# Side-chain recognition between a minibinder and a Trm112 family protein

The starting design is a 63-residue minibinder that lays two helices against a Trm112 family protein from unclassified candidate division NC10.

Target sequence: MAKTCGKCGKEMPDGGLAYEVKIQVYADFDGFLPEAGSAEEREARMRQLVAELAQADPDALMRDVFHQERHLLCPACRERYLANPLNLPLPEEKS

Starting design: RELLFLLNGNFGKGMSEAFEILKSIVSERAEAAGMTEEEEEEIERAAEKVLLRRFYREFSYLL

In silico complex, binder last:
Amino acid sequence: MAKTCGKCGKEMPDGGLAYEVKIQVYADFDGFLPEAGSAEEREARMRQLVAELAQADPDALMRDVFHQERHLLCPACRERYLANPLNLPLPEEKS
Amino acid sequence: RELLFLLNGNFGKGMSEAFEILKSIVSERAEAAGMTEEEEEEIERAAEKVLLRRFYREFSYLL
């Protein structure tokens, strides 16, 4: 069965080298919780949060936490991906 | 930064309960995807951060 590059869309030859890219995105938060409200208010807010989580769609919850996808790349697209994995704009030439 | 201060008493019980809900989902998804223990641990850490961020967003309406 022919393999197709996930970036350029070209078929890759039988027996040719293909690369698997596993992309994992994790939520990150490095701030501190503000000290606001009484202990009673914080407890009430926490109980509300627990209730919301218990009723939420698991898929929706996990979209906030973690995402994974896998792609096959041909050797050329592997190099292009590694050179600019976030697909950032190229630097402008300076004058 | 150390967040253990927030885990005491009834607030801590609530945080643990909230984390267990997400942890149960994480465990199910990691098993189905054949993830390593290391990957599952990273997802669990991300889940804890999401809980803290959600609490922080909602709590800030008090300001």
């Amino acid at each position: 069965m022919a393999k197709t590059c996930g970036k350029c869309g070209k078929e890759m030859p039988d027996g040719g080298l293909a690369y698997e890219v596993k992309i994992q995105v994790y939520a990150d938060f490095d701030g501190f919780l503000p000290e606001a409200g009484s202990a009673e208010e914080r407890e009430a807010r926490m109980r509300q949060l627990v209730a919301e989580l218990a009723q939420a769609d698991p898929d929706a919850l996990m979209r906030d936490v973690f995402h994974q996808e896998r792609h096959l790349l041909c050797p050329a697209c592997r190099e292009r991906y590694l050179a600019n994995p976030l697909n950032l704009p190229l630097p402008e030439e300076k004058s | 930064r150390e967040l253990l201060f927030l885990l005491n008493g009834n607030f801590g019980k609530g945080m643990s309960e909230a984390f267990e809900i997400l942890k149960s989902i994480v465990s199910e998804r990691a098993e189905a995807a054949g993830m390593t223990e290391e990957e599952e641990e990273e997802i669990e850490r991300a889940a804890e951060k999401v809980l803290l961020r959600r609490f922080y967003r909602e709590f800030s309406y008090l300001l």

The binder's first helix follows a largely nonpolar, helical surface that includes target M46, V50, L53 and M62. Its second helix reaches target Y26 and the loop carrying F29, and forms salt bridges with target D28, R45 and D64.

All structures and binding effects described here are computed, and none has been tested experimentally. Each mutant is made from, and compared with, the best design so far, called the template.

## N10P

The N10P mutant is predicted to bind about as well as the template. Binder N10, in the first helix, rests against target E43, whereas proline makes no lasting contact. Binder F59 meanwhile gains contact with target R45, so the loss may be either minor or offset. The template keeps N10.

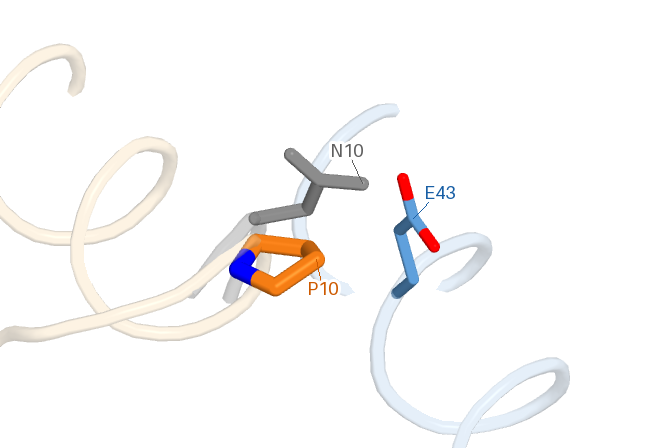
Binder N10P beside target E43, with the old side chain gray, the new one orange and target residues blue. In every panel, a dashed line is a polar contact in that particular model; the text follows the consensus of the predictions, so the two can differ.

## V50T

Relative to the template, V50T leaves the modeled association essentially unaltered. Binder V50, in the second helix, lies against target D64 and V65. Threonine, similar in shape, keeps the V65 contact and hydrogen-bonds to the D64 backbone, perhaps only repaying the cost of taking its hydroxyl out of water. The mutation is not retained.

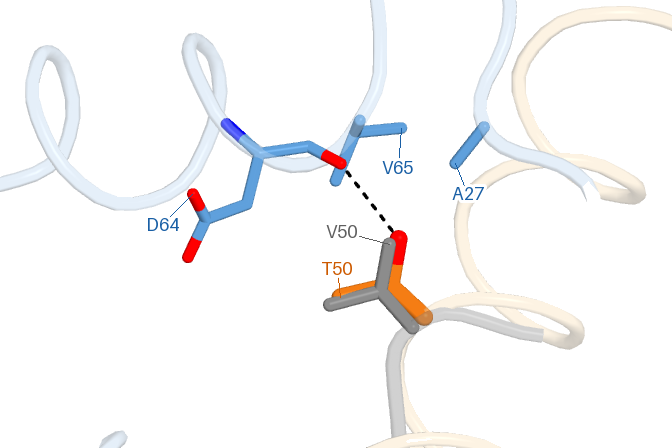
Binder V50T with target A27, D64 and V65.

## V50N

All told, the V50N mutant is expected to bind more strongly. Asparagine preserves valine's contacts with target D64 and V65 and adds a hydrogen bond to the D64 backbone. Since threonine also makes such a bond, the advantage may lie in how the amide combines bonding with packing. Elsewhere, binder F55 gains target L49 and binder I43 loses target Y26. This mutant becomes the template.

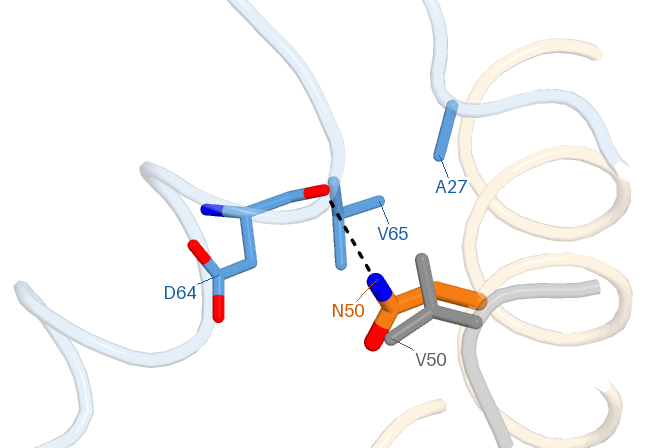
Binder V50N with target A27, D64 and V65.

## A18V

With A18V, predicted binding drops sharply. Binder A18, in the first helix, only grazes target V50 and L53. The mutant cannot be placed reliably on the target, so its contacts are unknown, but a branched side chain may crowd this site. Alanine stays.

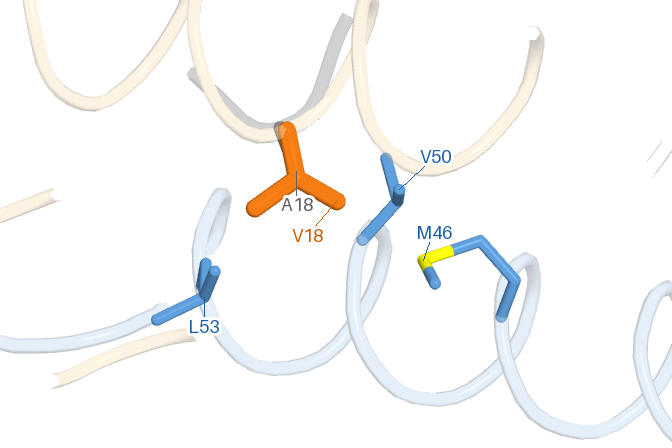
Binder A18V with target M46, V50 and L53.

## F11M

Owing to F11M, the modeled complex strengthens. Binder F11, in the first helix, contacts target L33, R42 and M46, while methionine retains R42 and M46. Packing of binder R29 against target D59 and binder E58 against target R45 also lapses. The contacts do not explain the gain, though a flexible chain may fit more easily than a rigid ring. F11M joins the template.

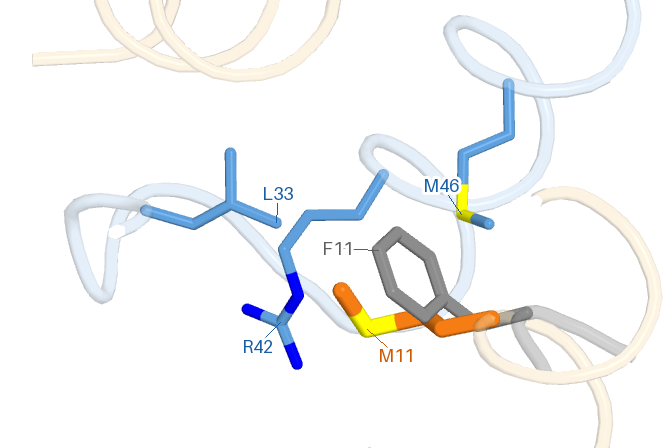
Binder F11M with target L33, R42 and M46.

## R1L

R1L greatly weakens predicted affinity. Neither residue makes a persistent target contact from the binder's N-terminus. The mutant even gains contacts elsewhere, including a hydrogen bond from binder E39 to target Q24, so the interface offers no clear explanation. The template keeps R1.

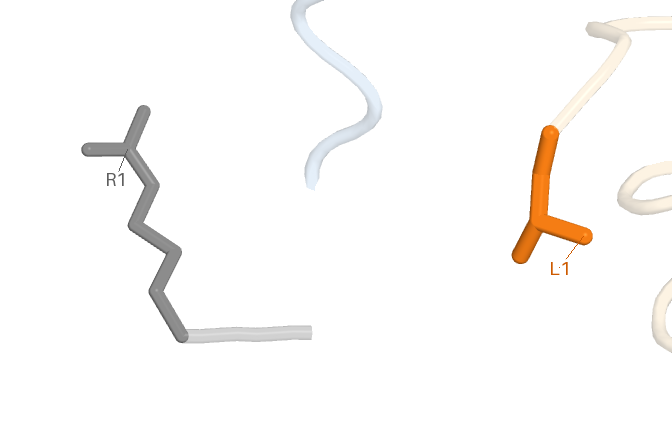
Binder R1L, with the old binder superimposed on the new pose and no target residue near enough to draw.

## A18W

Built from the template, the A18W mutant is predicted to be much the weaker binder. A bulky indole replaces the methyl group that brushes target V50 and L53, and no dependable binding arrangement emerges. As with valine, lack of room is a plausible cause. The mutation is dropped.

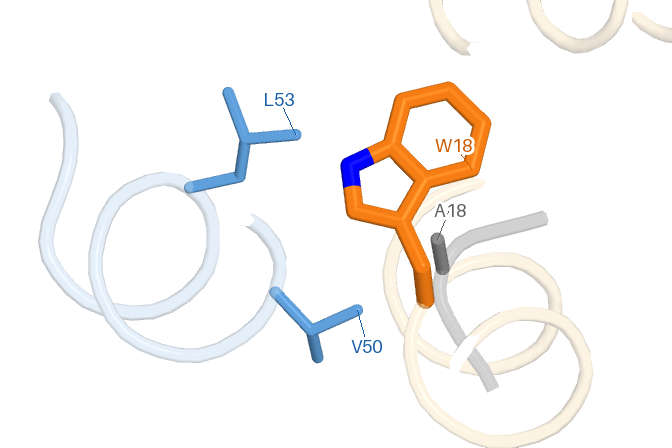
Binder A18W with target V50 and L53.

## E42A

Relative to the template, E42A greatly weakens the computed association. Binder E42, in the second helix, lies against target Y26 and hydrogen-bonds to it. Alanine still touches the tyrosine but cannot make that bond. Distant contacts also shift: binder M11 loses target R42 and M46, while binder M35 gains target F66. The damage may therefore extend beyond the mutated site. E42 remains.

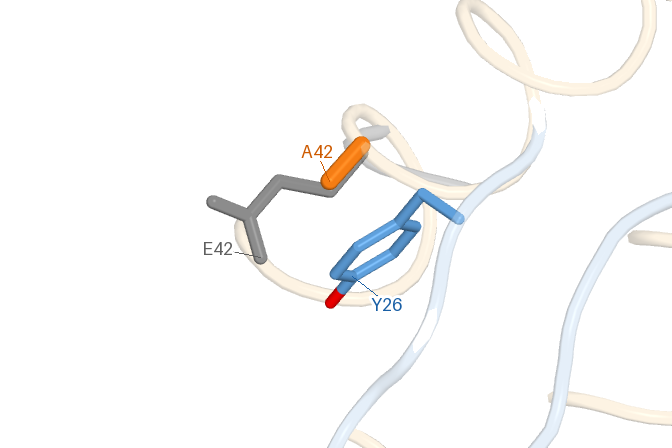
Binder E42A with target Y26.

## L62F

Overall, the L62F mutant is expected to bind far more weakly. Binder L62, at the end of the second helix, nestles among target A36, G37, E41, R42 and R45. Phenylalanine merely skims R45, suggesting that its larger, flat ring does not fit this niche. Leucine is kept.

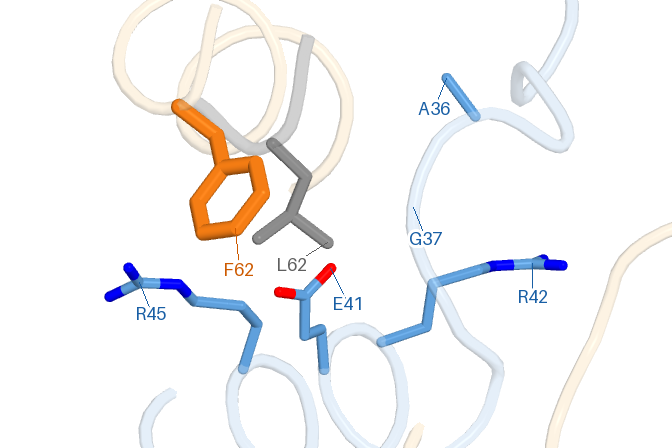
Binder L62F with target A36, G37, E41, R42 and R45.

## M11L

With M11L, predicted binding stays about level. Leucine meets target R42 and M46 as methionine does, and binder E58 regains its packing against target R45. Both nonaromatic hydrophobic residues seem to suit the site, with no special need for sulfur. The template retains M11.

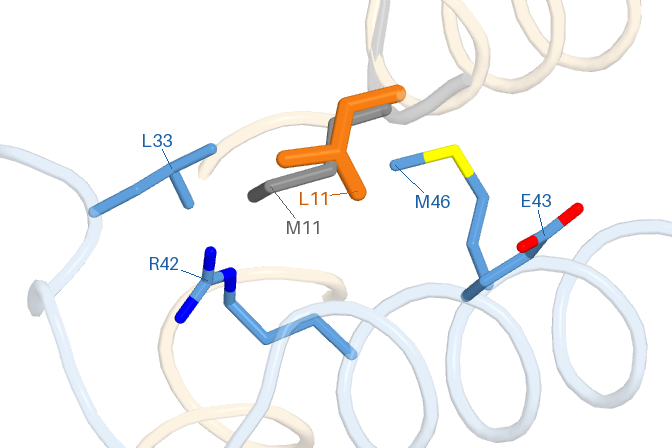
Binder M11L with target L33, R42, E43 and M46.

## G14L

Through G14L, the complex is predicted to strengthen. Binder G14, in the first helix, scarcely reaches target M46 and V50, whereas leucine settles against both and against target R47. It probably fills vacant space and buries nonpolar surface, and it may also steady the helix. Binder M11 loses target R42 and binder F59 loses target R45, while binder R29 regains packing with target D59. G14L is carried forward.

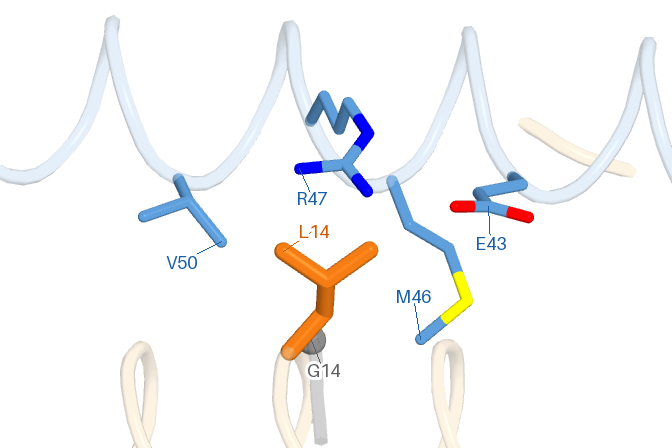
Binder G14L with target E43, M46, R47 and V50.

## L52A

L52A lowers the expected affinity. Binder L52, in the second helix, leans on target F29. Alanine keeps this contact, but its methyl group presumably covers less of the aromatic ring. The template keeps leucine.

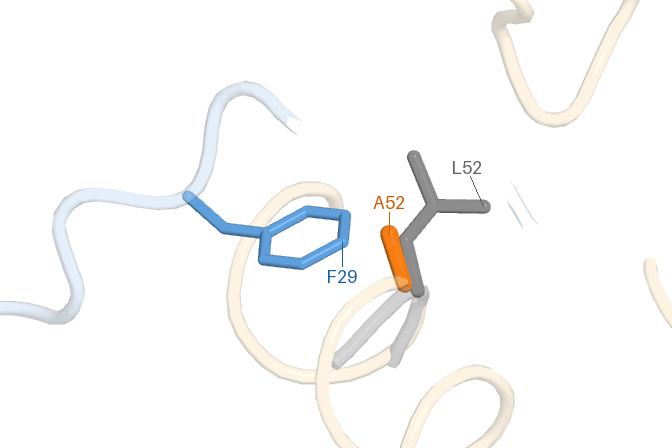
Binder L52A with target F29.

## E42M

The E42M mutant is computed to be neither clearly stronger nor weaker than the template. Methionine gives up glutamate's hydrogen bond to target Y26 but still lies against it, and binder M35 gains target F66. Set beside the alanine result, this suggests that side-chain length matters more here than the hydrogen bond. E42 stays.

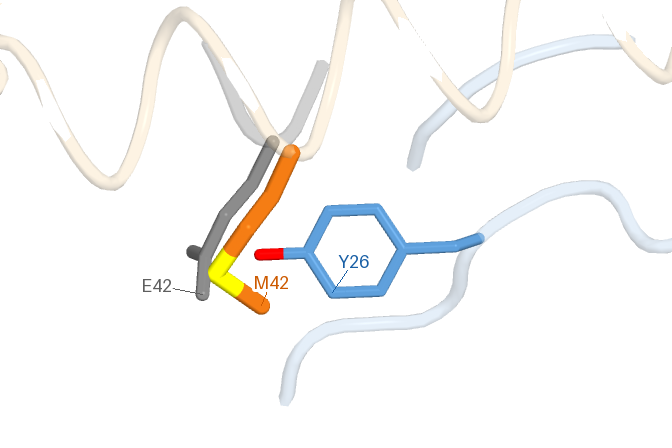
Binder E42M with target Y26.

## L52E

Compared with the template, L52E severely weakens the modeled association. A carboxylate replaces the nonpolar group beside target F29, and the binder's placement becomes uncertain. Burying a charge against the ring would likely cost more than trimming the side chain to alanine. The mutation is not kept.

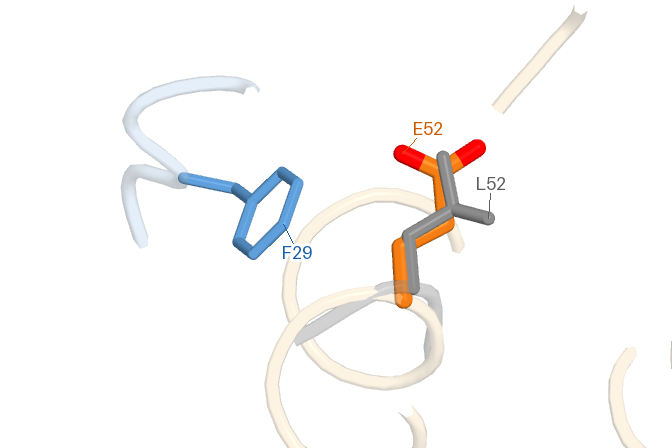
Binder L52E with target F29.

## A18G

On balance, the A18G mutant is predicted to bind much as the template does. Glycine, like alanine, makes only glancing contact with target V50 and L53. The methyl group appears dispensable, consistent with a site that chiefly requires a small residue. The template is unchanged.

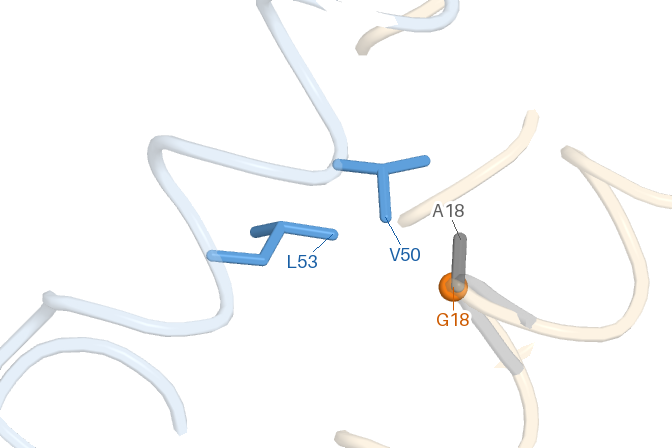
Binder A18G with target V50 and L53.

## K49L

With K49L, computed binding falls steeply. Binder K49, in the second helix, lies along target D28 and forms a salt bridge with it. Leucine cannot pair with that charge, which is a likely cause, although the mutant's position is too uncertain to assign contacts. Lysine is retained.

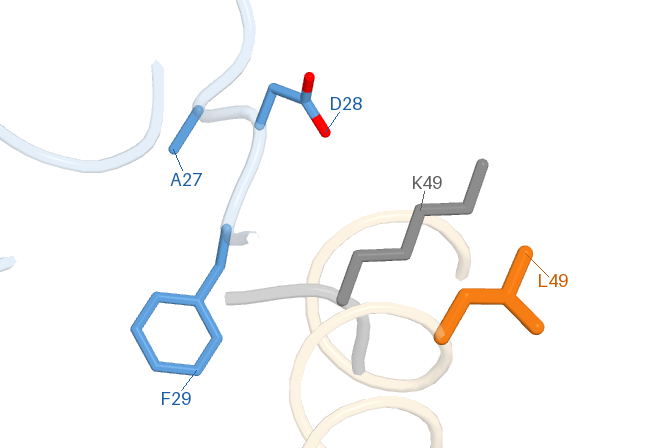
Binder K49L with target A27, D28 and F29.

## The resulting design

The best design combines V50N, F11M and G14L. It is predicted to bind far better than the starting design, and its interface is modeled with confidence.

Final design: RELLFLLNGNMGKLMSEAFEILKSIVSERAEAAGMTEEEEEEIERAAEKNLLRRFYREFSYLL

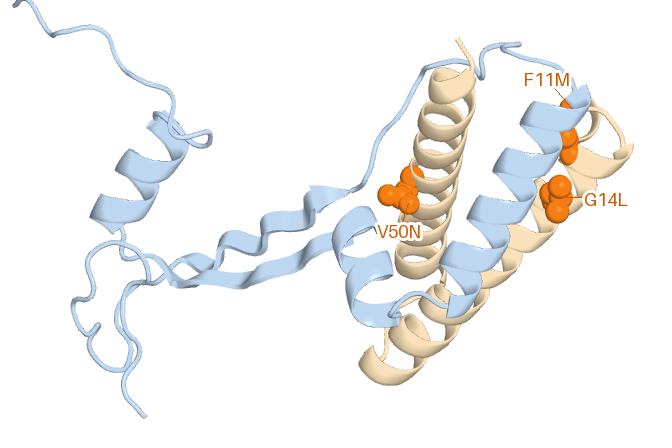
The whole final complex, with the target pale blue, the binder pale orange and the changed side chains M11, L14 and N50 as orange spheres.

## What this target wants from a binder

Along the binder's first helix, the predictions favor nonpolar side chains sized to the available space. Methionine or leucine suits position 11, beside target M46, and leucine at 14 reaches target M46, R47 and V50. Position 18 does best as alanine or glycine.

Along the second helix, they favor a long side chain such as glutamate or methionine at 42 against target Y26, lysine at 49 opposite target D28, and asparagine at 50 bonding to the backbone of target D64. Leucine is preferred at 52, beside target F29, and at 62, in the niche around target A36 and R45.

The predictions argue against aromatic rings at binder positions 11 and 62, bulk at 18, truncation at 42 or 52, negative charge at 52, and leucine in place of the lysine at 49. They also favor arginine over leucine at position 1, for reasons the contacts do not reveal.